Designing a nanobody against a bacterial four helix bundle protein

The target is a four helix bundle protein from bacteria.

Target sequence: MSYEHKDLAQGRWGKLSFLEQMANIGNEVGRALNWRAKQNPVYSQQALERSFELIDLTLDSVKGFARLRELARLREVIADYFLGTNQFGSTERSLRKYFLSFTYAARRNH

Starting nanobody sequence: EVQLVESGGGVVQPGGSLRLSCVASRISVKKHGMAWYRQTPGNQRDWLATIFSSGRITYADSVKGRFTVSRDNAKNTVYLQMNSLRPEDTALYYCRDLRTDYWGQGTLVTVSS

Predicted starting complex, target first:
Amino acid sequence: MSYEHKDLAQGRWGKLSFLEQMANIGNEVGRALNWRAKQNPVYSQQALERSFELIDLTLDSVKGFARLRELARLREVIADYFLGTNQFGSTERSLRKYFLSFTYAARRNH
Amino acid sequence: EVQLVESGGGVVQPGGSLRLSCVASRISVKKHGMAWYRQTPGNQRDWLATIFSSGRITYADSVKGRFTVSRDNAKNTVYLQMNSLRPEDTALYYCRDLRTDYWGQGTLVTVSS
């Protein structure tokens, strides 16, 4: 499934399940990782910016402290990896693995 | 070469406010995206906030609601407005050009009674 960033930002985000939202966030983080590995900071930063936008959209819609806490920590971990000093010790593999379960669950529901 | 110059640091009492400036040369703060960091003697630079080229701003949870980033494209300057300062905000504050990965020299903020 291919998602247009503009279409998601224009309000279709709320129609996606939480699993689909998390899978889309993971796609943007994956794009940021791919462009970073290719030494293209412009495209990596664009994907990173989009991932934060999607996280913030999900934060605006979720209920329950557990999901809010998880998303807030996820934003912190992503920022730490790409922008900070990697205090949490993330790797490209660990970030991709975190999102893998959401992508798998979202695909089973289609 | 890229030059980033932070200024506006100083000594303030808890609860006080400061506005830091980061003046850039040889790059566009609009085109490159810019970020603010701080570093304490514990040796790790903590990310505080980013303003992307689009103008979107994202904050670390530790400063959200107290710190505000803005930019003036005509002056090629990014600002960090710091309110409700606490002793744990004492640090050397840096700006960073996200595209070229250059850093400024830092400006010292000391919050003490």

All structures and binding effects described here are predicted by computation, not measured.

1. L98V probably leaves the binder holding the target far less tightly than the starting design, our first reference. In the binder's CDR3 loop, Leu98 rests against target Leu83 and makes a backbone hydrogen bond to target Gln45. With valine, no reliable bound arrangement emerges. Valine is shorter and branches right beside the backbone, which may suit this spot poorly.

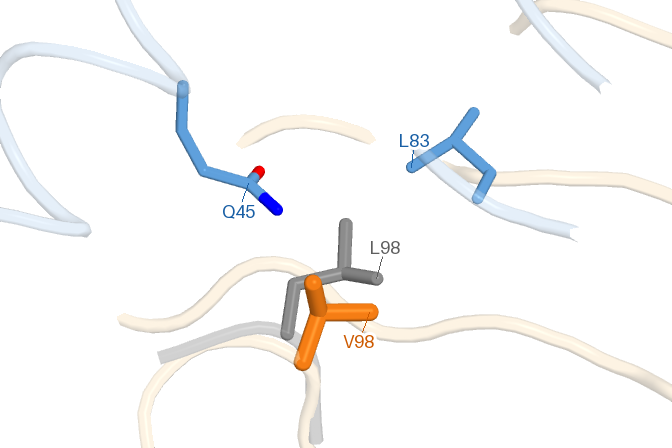
L98V beside target Gln45 and Leu83, with the old side chain in gray, the new one in orange and target residues in blue. Dashes in these pictures mark polar contacts in a single prediction; the discussion ignores those that don't recur across predictions.

2. The F52Q+R56K+L98I variant is expected to lose much of its affinity. In the reference's CDR2 loop, Phe52 lies against target Glu49 and Phe52, while Arg56 forms salt bridges with target Glu49 and Glu53. The mutant cannot be placed with confidence. Losing the aromatic ring could matter, but the three substitutions cannot be separated.

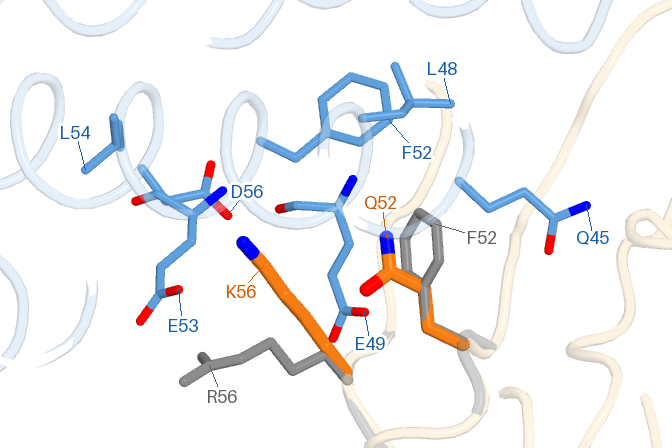
R56K and F52Q laid onto the reference pose, near target Glu49, Phe52 and Glu53.

3. With mutant R56Y, predicted binding is enhanced. Tyrosine gives up arginine's salt bridges but still touches target Glu49 and Glu53, adding contact with target Phe52 and a hydrogen bond to target Asp56. Although this patch is acidic, a ring with a polar tip seems to serve it better than a positive charge. This mutant becomes the reference.

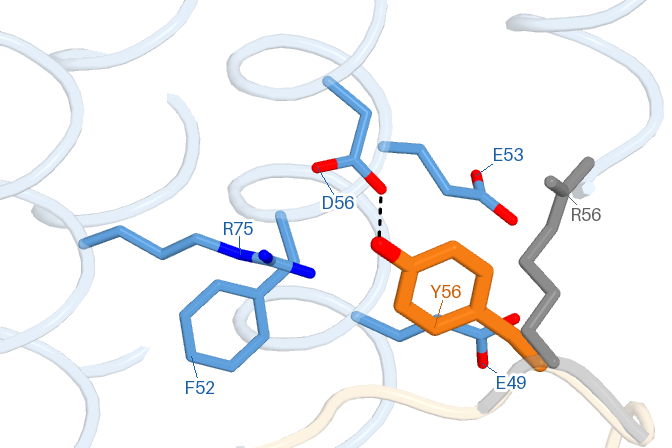
R56Y among target Glu49, Phe52, Glu53 and Asp56.

4. In our computational screen, F52W+R96K+R99K is predicted to weaken binding sharply. Binder Phe52 normally nestles among target Gln45, Leu48, Glu49 and Phe52. In CDR3, Arg96 hydrogen-bonds to the backbone of target Leu83, and Arg99 touches target Val42. The lysines preserve charge, yet no convincing complex forms, and any of the substitutions could be responsible.

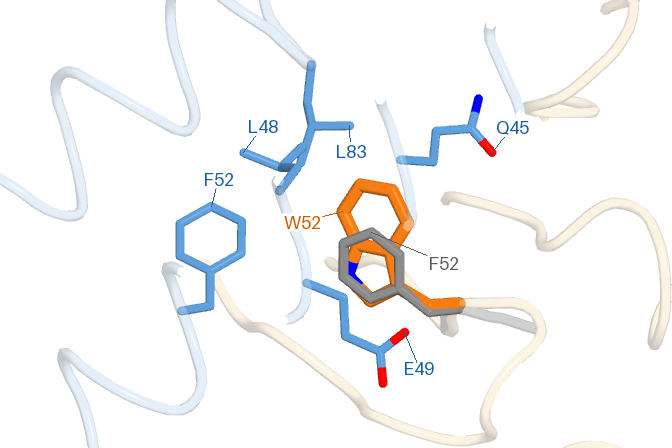
F52W overlaid on the reference pose, with target Gln45, Leu48, Glu49 and Phe52.

5. Scoring R99H suggests essentially unchanged binding. Histidine keeps the contact with target Val42 and adds a hydrogen bond to target Gln45, which binder Leu98 now also leans on. The extra contacts bring no clear benefit, so the reference keeps Arg99.

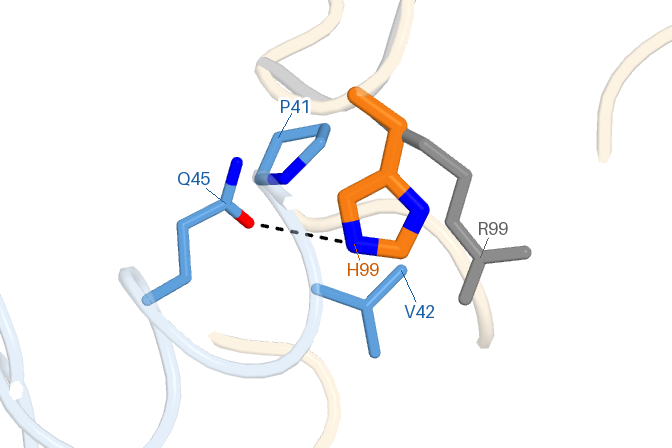
R99H next to target Pro41, Val42 and Gln45.

6. In this binder, F52W is predicted to reduce binding greatly. Even without the lysines of mutant 4, tryptophan leaves no dependable pose. The space that phenylalanine fills between target Gln45, Leu48, Glu49 and Phe52 is probably too snug for a double ring.

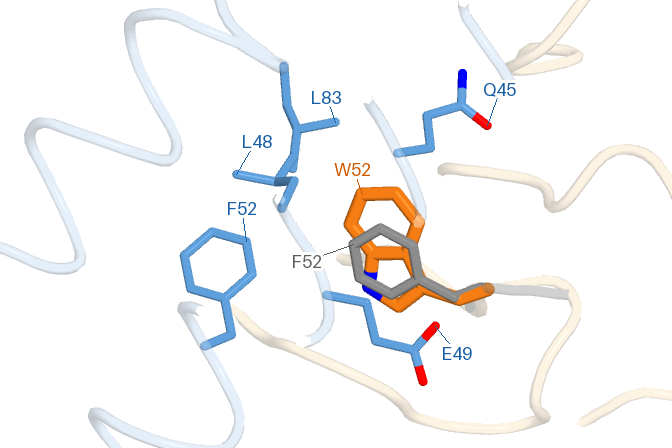
F52W placed on the reference pose, amid target Gln45, Leu48, Glu49 and Phe52.

7. K31R+S53P+S54R is predicted to leave the binder gripping the target more tightly. In CDR2, Ser54's hydrogen bond to target Glu49 gives way to a backbone hydrogen bond and packing from Arg54. Binder Pro53 grazes the same glutamate, and Tyr56 gains a backbone hydrogen bond to it. Position 31, in CDR1, makes no lasting contact before or after. Proline may steady the loop around Glu49, though no single substitution can take the credit. All three enter the reference.

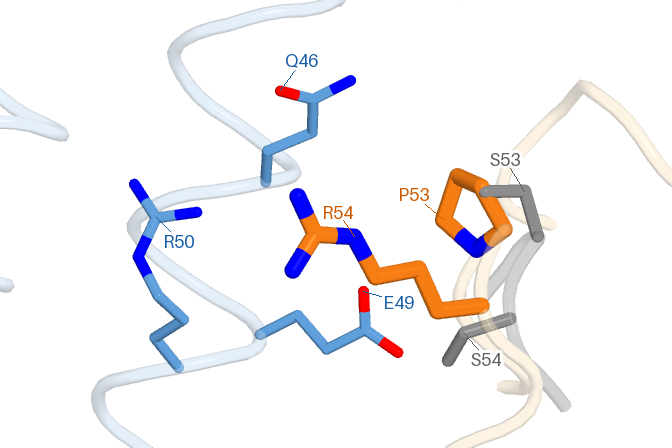
S54R and S53P facing target Gln46, Glu49 and Arg50.

8. The R99L variant is expected to keep roughly the affinity of the reference. Leucine touches target Pro41 as well as Val42, and binder Gly33 gains a backbone hydrogen bond to target Gln45. As with histidine, arginine's charge appears dispensable here, but the substitution is not kept.

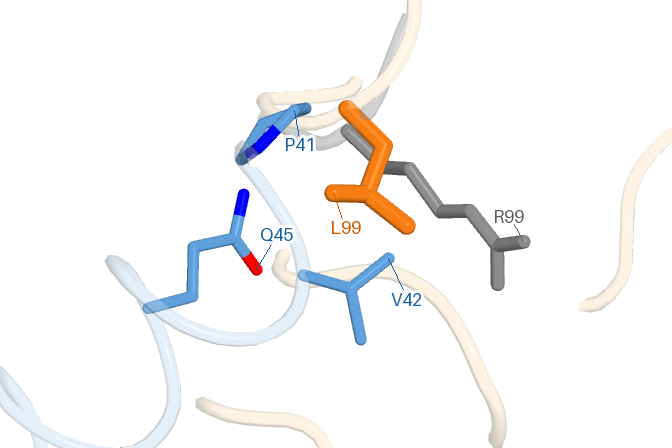
R99L alongside target Pro41, Val42 and Gln45.

9. For mutant P53S+R54S+D101N, modelled binding is greatly diminished. The restored Ser54 hydrogen-bonds to target Glu49 again, but binder Tyr56 loses its backbone bond to that residue, and Leu98 parts from target Leu83. Position 101 in CDR3 has no stable contact in either form. That points toward the CDR2 reversions, although an indirect effect of D101N remains possible.

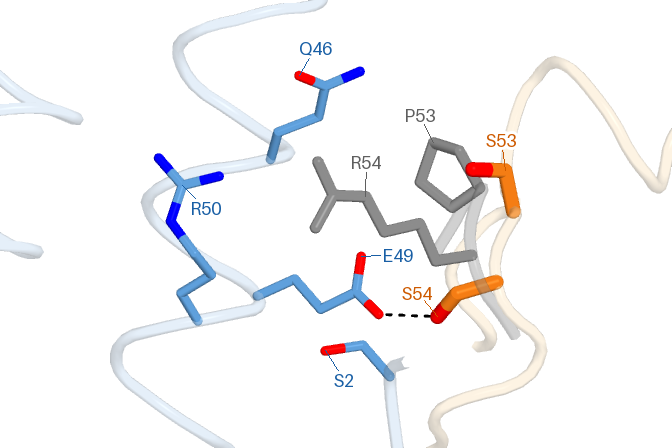
R54S and P53S near target Gln46, Glu49 and Arg50.

10. Our computational screen predicts that Y56N weakens binding severely. Asparagine hydrogen-bonds to target Asp56 and Arg75, but of tyrosine's broad contact across target Glu49, Phe52, Glu53 and Asp56, it packs only against Glu49. The backbone bond to Glu49 also goes, and framework contacts rearrange. Hydrogen bonds from a small side chain apparently cannot replace the surface a large one covers.

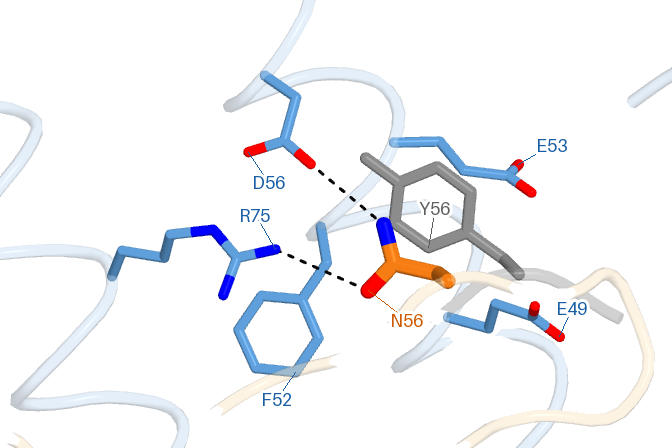
Y56N with target Glu49, Phe52, Asp56 and Arg75.

11. Scoring Y56E suggests far poorer binding, and no trustworthy pose is found. The substitution removes the ring and would put a negative charge among target Glu49, Glu53 and Asp56, so repulsion probably compounds the lost packing.

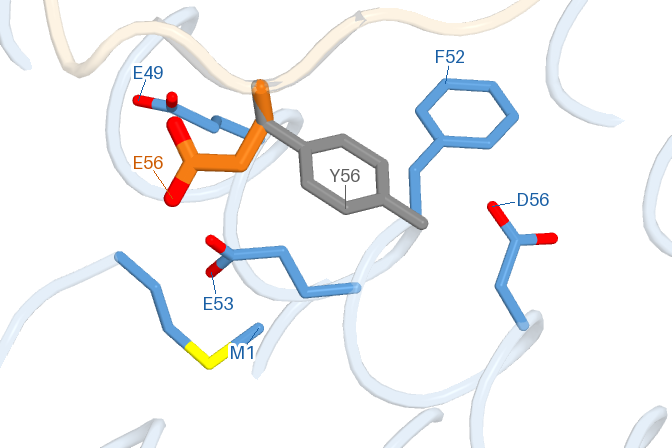
Y56E superimposed on the reference pose, near target Glu49, Phe52, Glu53 and Asp56.

12. In this binder, P53W+Y56W+Y59R reduces predicted binding. Trp56 reproduces tyrosine's contacts, and Trp53 only brushes target Gln46 and Glu49. Arg59, also in CDR2, loses the backbone hydrogen bond that Tyr59 makes to target Arg75, while binder Leu98 slips off target Leu83. These changes do not reveal which substitution is costly.

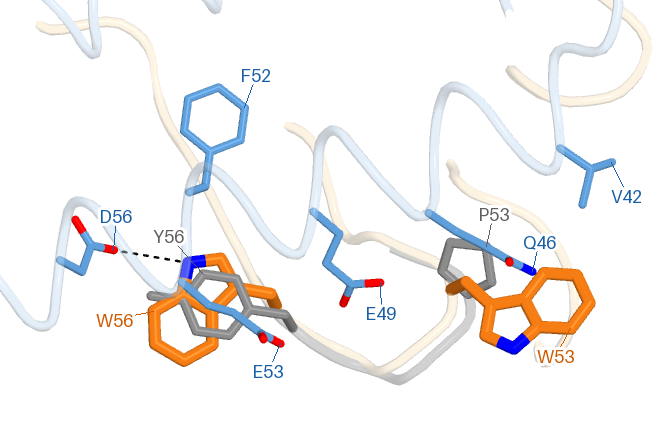
Y56W and P53W beside target Gln46, Glu49, Phe52 and Asp56.

13. P53S+R54S+L98I is predicted to leave the binder attached far less tightly. The nanobody shifts on the target, and its Tyr56 again loses the backbone bond to target Glu49. Ile98 keeps the backbone bond to target Gln45 but presses on that residue instead of Leu83. The same serines appear in mutant 9, so isoleucine cannot be singled out.

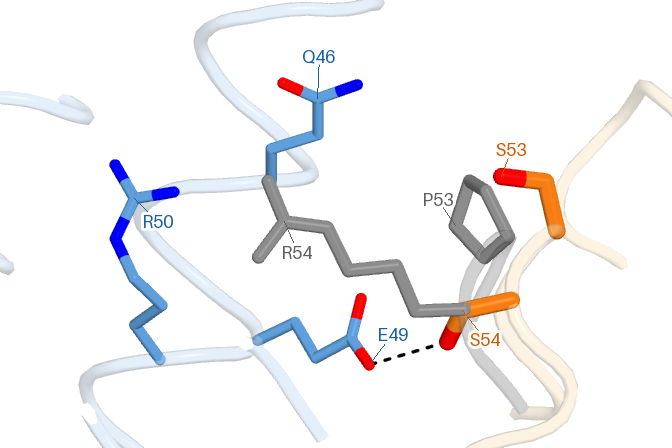
R54S and P53S opposite target Gln46, Glu49 and Arg50.

14. The P53R variant is expected to retain about the same affinity. Arginine merely skims target Gln46 and Glu49, so proline does not seem essential at this lightly engaged position. Binder Tyr59 loses its backbone bond to target Arg75 at no evident cost. Pro53 stays in the reference.

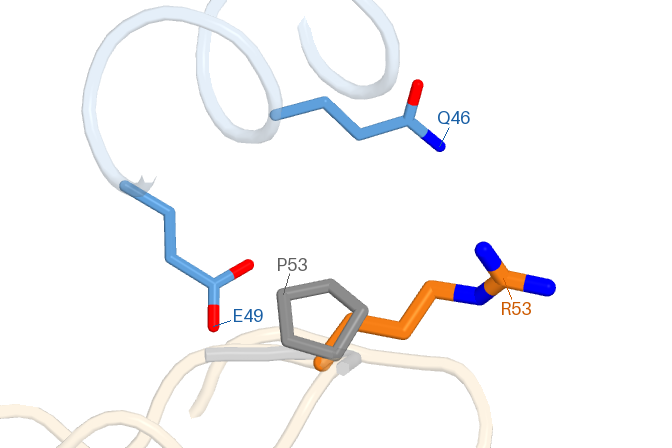
P53R close to target Gln46 and Glu49.

15. With mutant F52H+R54N+T58E, computed binding is heavily diminished, and no credible complex emerges. Histidine puts a smaller, more polar ring by target Leu48 and Phe52, while asparagine replaces the arginine lying along target Glu49. Binder Thr58, which touches target Phe52 and hydrogen-bonds to target Arg75, becomes longer and acidic. Each could contribute.

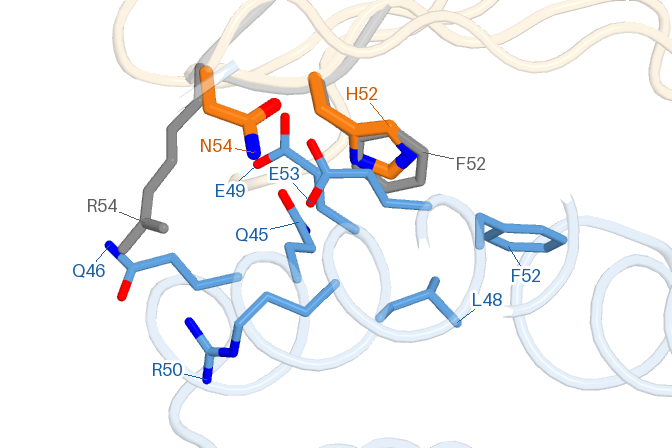
R54N and F52H laid over the reference pose, with target Leu48, Glu49 and Phe52.

16. In our computational screen, R54K is predicted to weaken binding. Lysine keeps the packing and backbone bond to target Glu49, but its charge sits near target Arg50, and binder Tyr59 loses its bond to target Arg75. That bond also disappears harmlessly in mutant 14, so the contacts offer only a partial explanation. Arginine's more diffuse charge may be easier to accommodate here.

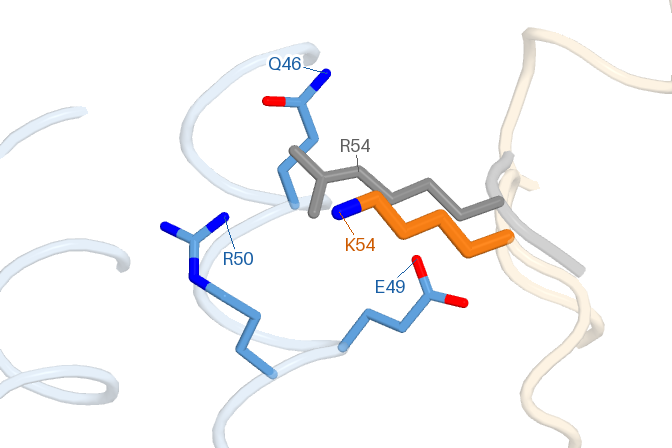
R54K beside target Gln46, Glu49 and Arg50.

17. Scoring L98N suggests better binding. Asparagine gives up leucine's contact with target Leu83 and instead lies against target Gln45, hydrogen-bonding to it. Binder His32 gains a backbone bond to that glutamine, and binder Phe52 and Pro53 close in on it too, while hydrogen bonds to target Arg75 and Thr85 are lost elsewhere. Amides pair well, and gathering around Gln45 seems to outweigh those losses. The substitution is kept.

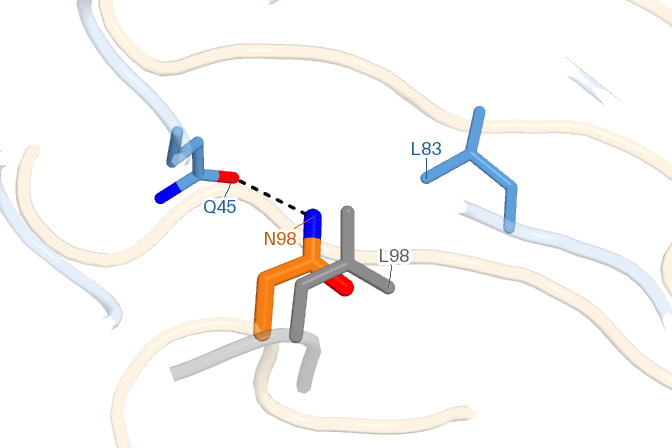
L98N with target Gln45 and Leu83.

The best design overall is K31R+S53P+S54R+R56Y+L98N. It has a confidently modelled interface and is predicted to bind far better than the starting nanobody.

Final sequence: EVQLVESGGGVVQPGGSLRLSCVASRISVKRHGMAWYRQTPGNQRDWLATIFPRGYITYADSVKGRFTVSRDNAKNTVYLQMNSLRPEDTALYYCRDNRTDYWGQGTLVTVSS

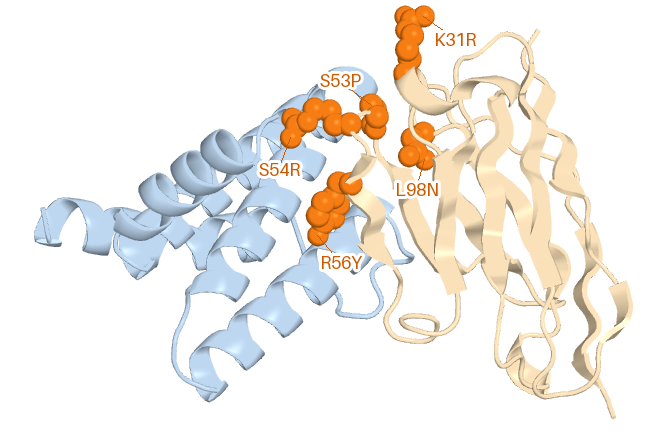
The final complex, with the target in pale blue, the binder in pale orange and side chains that differ from the start as orange spheres.

The predictions favor a binder whose CDR2 covers the target's helical face from Gln45 to Asp56. At binder position 52 they favor phenylalanine, seated by target Leu48 and Phe52. At 56 they favor tyrosine, which spans the acidic patch and hydrogen-bonds to target Asp56. At 54 they prefer arginine to lysine: in the final design it engages target Glu49 and forms a salt bridge with target Glu53, despite also lying near target Arg50. In CDR3, they favor asparagine at 98, paired with target Gln45. Framework residues Tyr37 and Trp47 contact target Leu83, though neither is varied here.

Binder positions 53 and 99 look tolerant. The changes to avoid, according to the predictions, are a bulkier ring at 52, a small or acidic side chain at 56, and valine at 98. Polar residues at 52, isoleucine at 98 and a return to serines at 53 and 54 also fare poorly, but are only seen in combination with other substitutions.